The target was GEO12082p1, from Drosophila.

Target sequence: MFRRTNADPVIRQFILRTAVLNYLGKSLREQYNEYCLLRTQHENIRLKTASDQELEDLPTLSELFEMQQLKTAATHRLLMREYQELLAYMMDKSDLWDSQEYFKAKSALGAAIHNLRVCAPTKPMD

Starting nanobody, numbered sequentially along its chain: QVQLQESGGGLVQAGGSLRLSCAASGTTSSVLATGWYRQAPGKERELVAGILLFGYTYYADSVKSRFTISRDNAKNTVYLQMNSLKPEDTAVYYCAAFDVERLSGFYWGQGTQVTVSS

The predicted pose of the binder on its target:
């Protein structure tokens, strides 16, 4: 009888938390890309390099930019929390690991750290 | 290859303080998630405190508010400041680290003894 992923509570946690990290990482990258595009459009209008139509769109664009900044920041905080929780869990279980799910969890942590470093929304001055 | 060396253990009276150091070589400590563990005789090793790549800190409930973990990137060293020490804190203290850039597993120091007399 063959059982791999559902037999051990620790292995199930690695699978679930790995999937959450990968999902949040993908979401963060997509949201950050959208944030960067909106930031560029918003900066172009603010610097008066925009057409008359772009100037008429500025209030709506400002709302979209602010909403996207908040959404991206919220996803960044969620990924940070899930990264911290999985890493703490792996550190607590450090002497019990010898599985493929362990390597997948490590890979997800590495990807999460990279995304957290690269996909941070613009910080306020001061 | 990452190597960790603990120092700063010793004998101290209850209520006293010690500062443990975990010096890393083979990489920079700014890329390490580092934890302090302790193991008392006859007990399993337990995670006491951790400091993550982005400065987030974790503490076990039994040491919260008494212990402080910090990192000095210039010295490639992580510290555990232990205040208000109790006899229950007596253990061998180990640092362990996870190199987030290499994903090569956990690295362990050899340990430093902390003994708290009543």
């Amino acid at each position: 009888m063959f059982r791999r992923t559902n037999a051990d509570p620790v292995i199930r946690q690695f699978i679930l938390r790995t999937a959450v990290l990968n999902y949040l990482g993908k979401s963060l990258r997509e949201q950050y890309n959208e944030y960067c595009l909106l930031r560029t459009q918003h900066e172009n209008i603010r610097l008066k390099t925009a057409s008359d139509q772009e100037l008429e769109d500025l209030p709506t664009l400002s709302e979209l930019f602010e909403m996207q900044q908040l959404k991206t920041a919220a996803t960044h905080r969620l990924l940070m929390r899930e990264y911290q929780e999985l890493l703490a869990y792996m550190m607590d279980k450090s002497d019990l690991w010898d599985s493929q799910e362990y390597f997948k969890a490590k890979s997800a942590l590495g990807a999460a750290i990279h995304n957290l470093r690269v996909c941070a929304p613009t910080k306020p001055m001061d | 290859q990452v190597q960790l060396q603990e120092s700063g253990g010793g004998l101290v009276q209850a209520g006293g303080s010690l500062r443990l150091s975990c010096a890393a070589s083979g990489t920079t400590s700014s890329v390490l998630a580092t934890g302090w563990y302790r193991q008392a005789p006859g007990k399993e090793r337990e995670l006491v405190a951790g400091i993550l790549l982005f400065g987030y800190t974790y503490y076990a409930d039994s040491v919260k508010s008494r212990f402080t973990i910090s990192r000095d990137n210039a010295k490639n060293t992580v510290y555990l400041q232990m205040n208000s020490l109790k006899p229950e804190d007596t253990a061998v203290y180990y640092c362990a680290a996870f190199d987030v850039e290499r994903l090569s597993g956990f690295y362990w120091g050899q340990g430093t003894q902390v003994t708290v007399s009543s």

All structures and binding outcomes here are computational predictions, and none has been measured in an experiment.

## Mutant 1: G35N/L53M

Our model estimated that G35N/L53M greatly diminished binding. In the starting nanobody, G35 in CDR1 only grazed the target's M91, and L53 in CDR2 rested against the target's I113. The mutant could not be placed reliably on the target. Replacing a glycine may have caused crowding, but the two swaps came together and neither could be blamed alone. The starting design remained the incumbent.

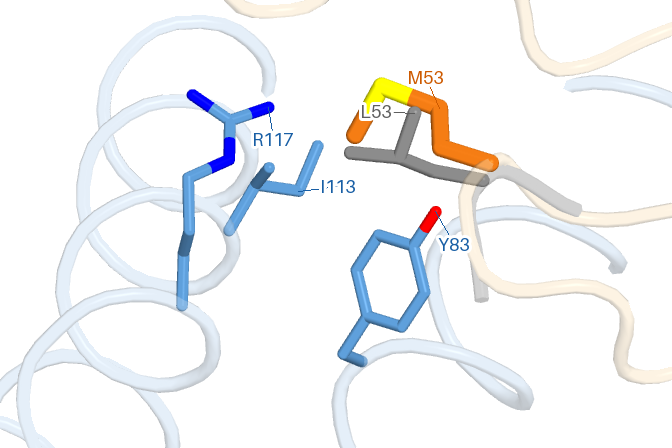
L53M near the target's Y83, I113 and R117, with the mutant laid onto the earlier pose, the old side chain gray, the new one orange and target residues blue. In every panel, a dashed line is a polar contact in that particular model; some don't hold up in repeat predictions, and the text doesn't count them.

## Mutant 2: L103P

Carrying L103P, the modeled complex appeared more stable than the incumbent's. The CDR3 leucine had lain against the target's K106 and hydrogen-bonded to it through the backbone. Proline only brushed the target's W97 and K106, while the binder's V100 gained contact with K106. Proline restricts the backbone, so it may have favored a loop shape that suited this surface. L103P was carried forward.

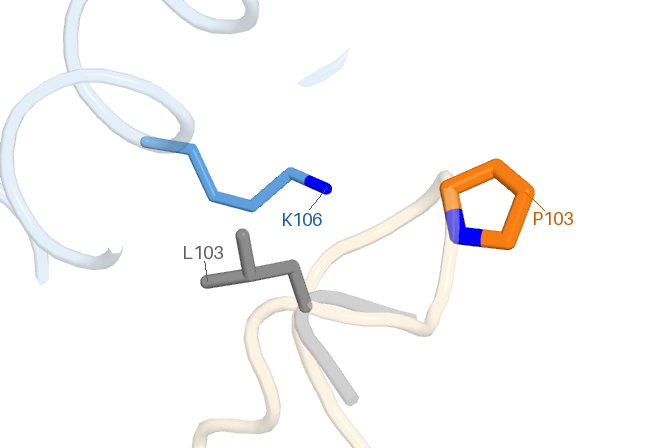
L103P beside the target's K106, with the old binder laid onto the new pose.

## Mutant 3: V100T

Consider V100T, which was predicted to leave binding alone. In CDR3, V100 had touched the target's K106 and made a backbone hydrogen bond to it, whereas the similarly shaped but more polar threonine made only slight contact. Those interactions were apparently not decisive, and valine stayed.

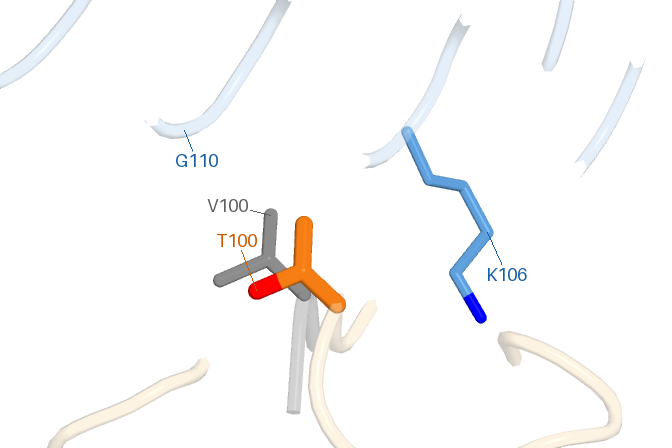
V100T with the target's K106 and G110.

## Mutant 4: L53W

It would seem that L53W left predicted affinity for the target lower. Tryptophan kept this CDR2 position's contact with the target's I113 and also reached R117, so lost contact did not explain the result. The large, rigid ring may have fitted awkwardly against the target's helix. The swap was dropped.

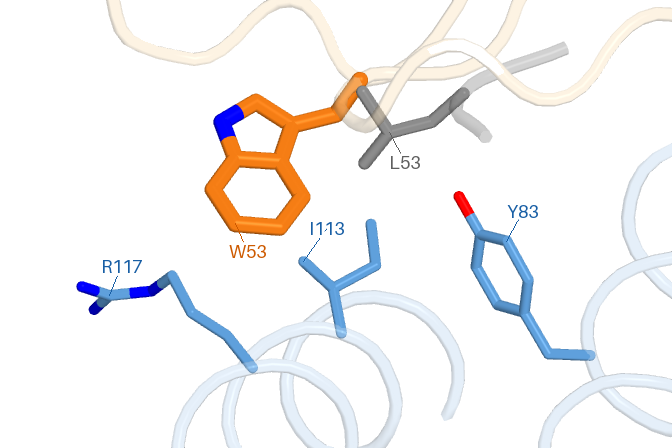
L53W among the target's Y83, I113 and R117.

## Mutant 5: V100E/S104F

The computed effect of V100E/S104F, both in CDR3, was neutral. Glutamate gave up valine's hold on the target's K106, merely skimming it and G110 without forming a salt bridge. The binder's S104 had touched the target's W97, and phenylalanine spread across L96, W97, D98 and Y102. The binder's Y37 and F98 also gained contact with the target's S94 and M90, respectively. The swaps may have offset each other, or both mattered little. Neither was kept.

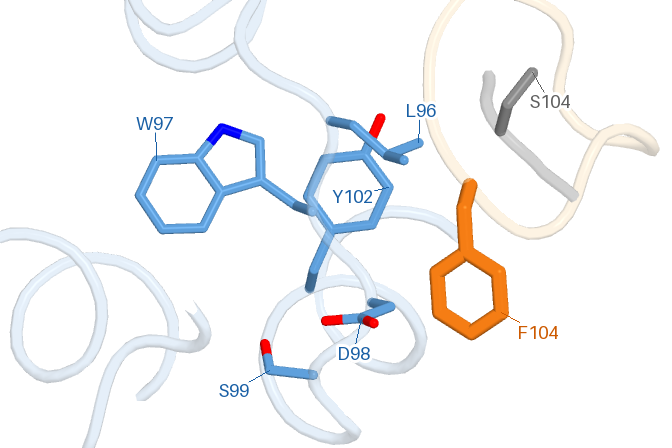
S104F with the target's L96, W97, D98, S99 and Y102.

## Mutant 6: V100P

Versus the incumbent, V100P was predicted to be the weaker binder. Proline still touched the target's K106, but the backbone hydrogen bond to that lysine shifted to the binder's P103, and L32 in CDR1 lost the target's L109. Threonine and glutamate had also given up the bond at position 100 without an overall penalty, so proline's constraint on the loop was the likelier cause. Valine stayed.

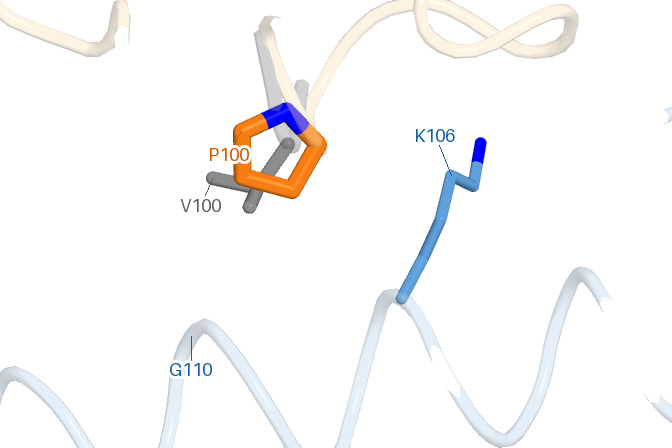
V100P beside the target's K106 and G110.

## Mutant 7: L53I

Our model estimated that L53I did not change binding. Isoleucine lost leucine's contact with the target's I113 and only lightly met Y83 and R117. This suggested that leucine's hydrophobic contact had contributed little. The incumbent stood.

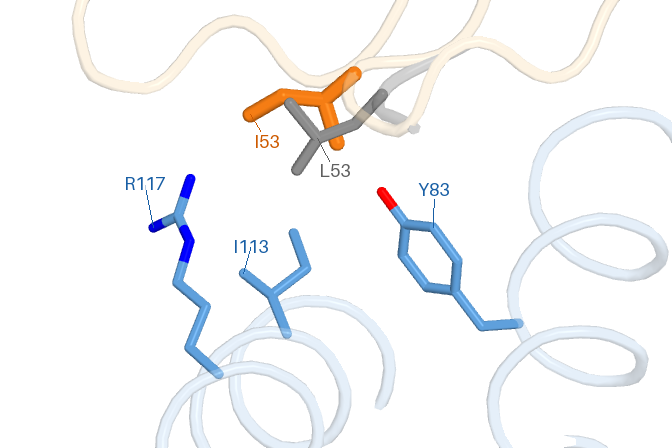
L53I with the target's Y83, I113 and R117.

## Mutant 8: Y58F

Carrying Y58F, the complex appeared more stable in the model than the incumbent's. The CDR2 tyrosine had made no lasting contact, whereas phenylalanine settled against the target's A88 and M91. Burying a hydroxyl without a partner is costly, so removing it probably let the ring approach this nonpolar patch. The mutant became the incumbent.

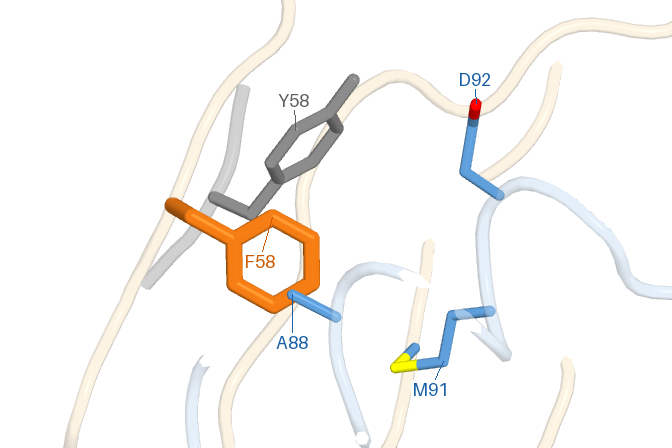
Y58F near the target's A88, M91 and D92.

## Mutant 9: R102A

Consider R102A, which was expected to leave binding much as it was. This CDR3 position hydrogen-bonded to the target's K106 through its backbone, and alanine did so just as arginine had. The long, charged side chain thus seemed dispensable, although removing it brought no advantage. Arginine was retained.

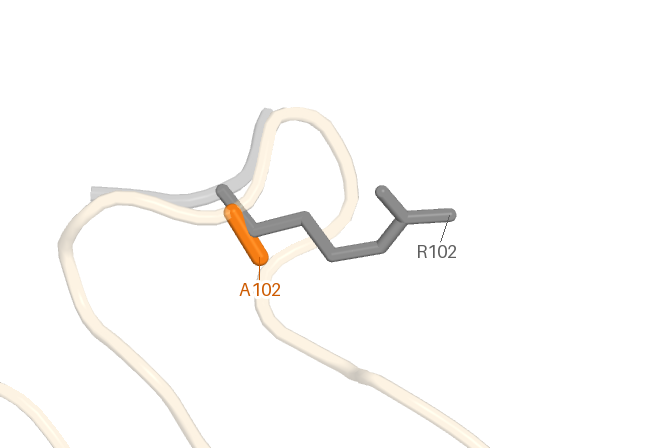
R102A, with no target residue close enough to be drawn.

## Mutant 10: L53T

It would seem that L53T left modeled affinity higher. Threonine preserved leucine's contact with the target's I113, and it also touched and hydrogen-bonded to the target's Y83. The binder's L32 gained contact with the target's Y83 and L87. Isoleucine, branched like threonine, had brought no gain and tryptophan had done worse, so a small side chain with a hydroxyl seemed to suit this partly polar site. L53T joined the incumbent.

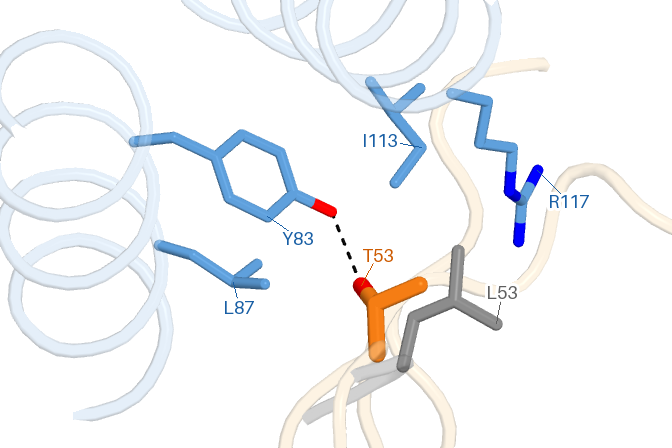
L53T among the target's Y83, L87, I113 and R117.

## Mutant 11: T34D

The predicted effect of T34D on binding was neutral. Threonine and aspartate alike only grazed the target's M91 from this CDR1 position. The added charge found no partner on the target and apparently cost little. The swap was not adopted.

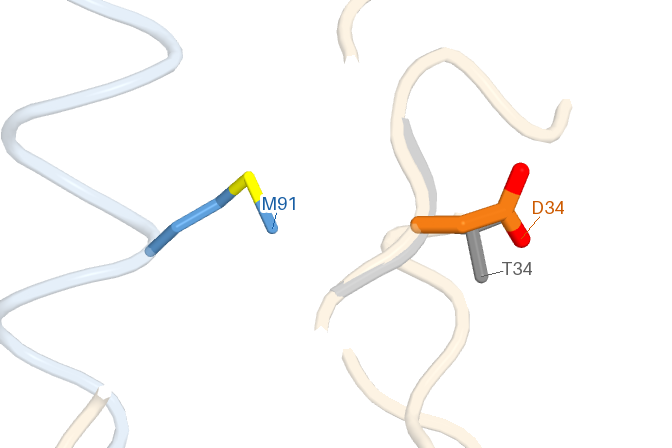
T34D near the target's M91.

## Mutant 12: E101N/F106E

Versus the incumbent, E101N/F106E was probably the stronger binder, by our prediction. At CDR3 position 101, neither glutamate, by this stage, nor asparagine held a steady contact. The binder's F106 had lain against the target's M91 and S94. Its replacement, glutamate, met the target's W97, hydrogen-bonded to Y102 and formed a salt bridge with K106.

Elsewhere, the binder's Y37 gained the target's W97, F98 gained the target's M91, and T53 added a backbone hydrogen bond to the target's Y83, while the binder's L32 lost the target's Y83, L87 and L109. Pairing an acid with a lysine and a tyrosine hydroxyl offered a plausible explanation, but neither swap was tested alone. Both were carried forward.

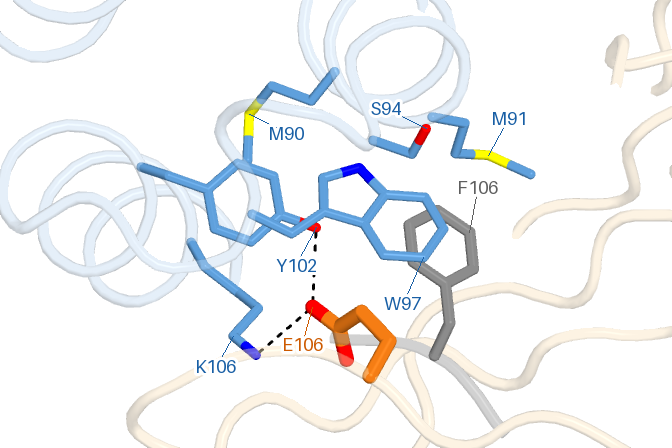
F106E with the target's M90, M91, S94, W97, Y102 and K106.

## Mutant 13: L52S

Our model estimated that L52S diminished binding. The CDR2 leucine had spanned the target's Y83, Q84 and L87, while serine reached only Y83. The binder's T53 traded its hydrogen bonds with the target's Y83 for one with R117, and the binder's A33 lost the target's M91. Leucine's nonpolar bulk probably both covered the helix and positioned its neighbors. It stayed.

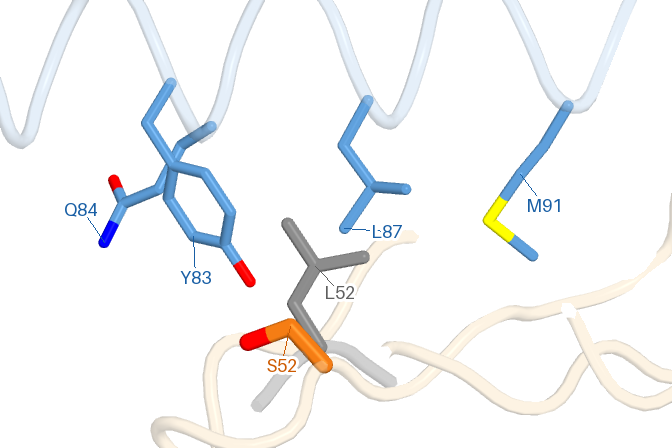
L52S with the target's Y83, Q84, L87 and M91.

## Mutant 14: T53I/E106L

Carrying T53I/E106L, the predicted complex appeared far less stable than the incumbent's. In CDR2, isoleucine lost threonine's hydrogen bonds to the target's Y83 and only skimmed Y83, I113 and R117. In CDR3, leucine touched the target's S94, giving up glutamate's contacts with the target's W97, Y102 and K106, including the salt bridge. The binder's Y37 lost the target's W97, and F98 moved from the target's M91 and W97 to L87, M90 and K106. Losing both polar anchors likely explained the drop, although their shares could not be separated. Neither swap was kept.

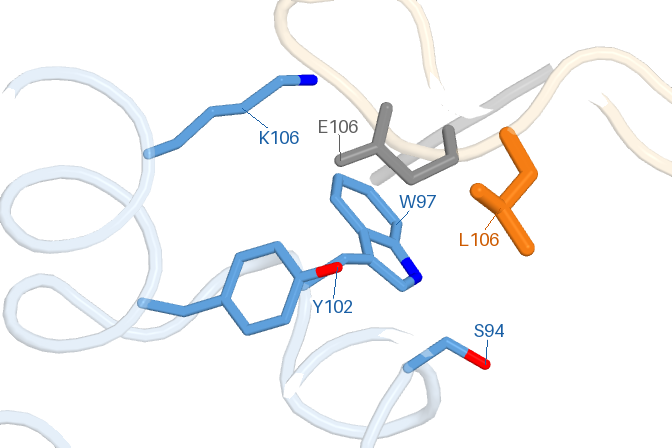
E106L with the target's S94, W97, Y102 and K106.

## Mutant 15: A33T

Consider A33T, which was predicted to worsen binding greatly. In CDR1, alanine had nestled against the target's L87 and M91, but with threonine the model found no dependable arrangement of the complex. A larger, branched and polar side chain probably did not fit that close hydrophobic contact. Alanine remained.

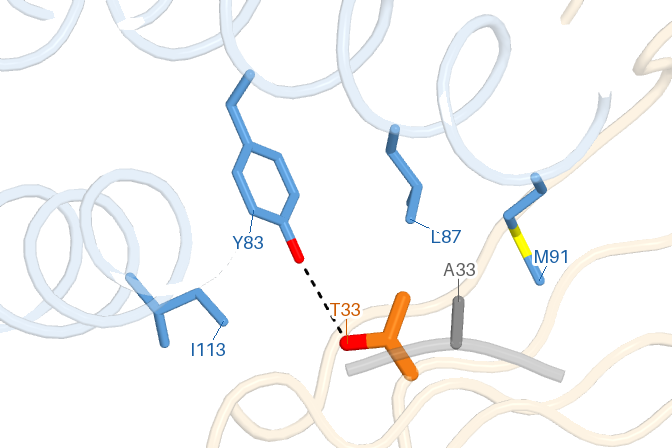
A33T with the target's Y83, L87, M91 and I113.

## The final design

The best design overall was mutant 12, carrying L53T/Y58F/E101N/L103P/F106E. It was predicted to bind far better than the starting nanobody, and its interface was modeled with confidence.

Final sequence: QVQLQESGGGLVQAGGSLRLSCAASGTTSSVLATGWYRQAPGKERELVAGILTFGYTFYADSVKSRFTISRDNAKNTVYLQMNSLKPEDTAVYYCAAFDVNRPSGEYWGQGTQVTVSS

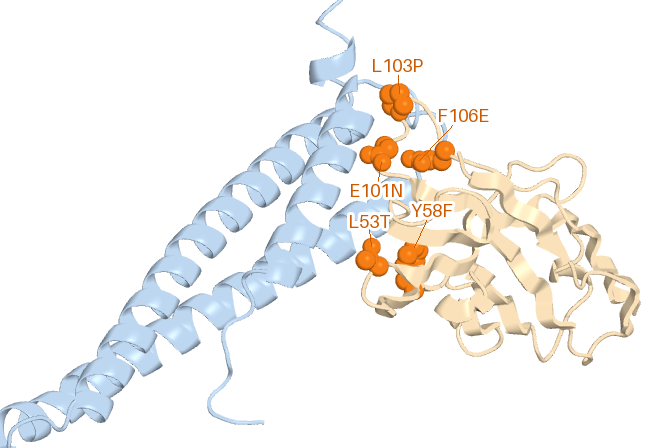
The whole final complex, with the target pale blue, the binder pale orange and the side chains that differ from the start as orange spheres.

## What the target wanted

The predictions favored nonpolar cover for the target's helical stretch from Y83 to M91: a small alanine at binder position 33, leucine at 52 and phenylalanine at 58. They also favored threonine at 53, which could hydrogen-bond to the target's Y83 while touching I113. In the final model, the binder's F54 covered the target's M80, Y83, I113, L116 and R117, and its Y37, F98 and W108 gathered around the target's W97, although these binder positions were never varied.

In CDR3, the predictions favored proline at 103 and, on the evidence of paired swaps, glutamate at 106 facing the target's Y102 and K106. The binder's D99 and R102 held that same lysine through their backbones. Binder positions 34 and 102 tolerated the side chains tried, as did 100 apart from proline.

The models argued against threonine at binder position 33, serine at 52, tryptophan at 53 and proline at 100. They also disfavored the G35N/L53M pair and the joint replacement of the polar anchors at 53 and 106 with hydrophobic residues.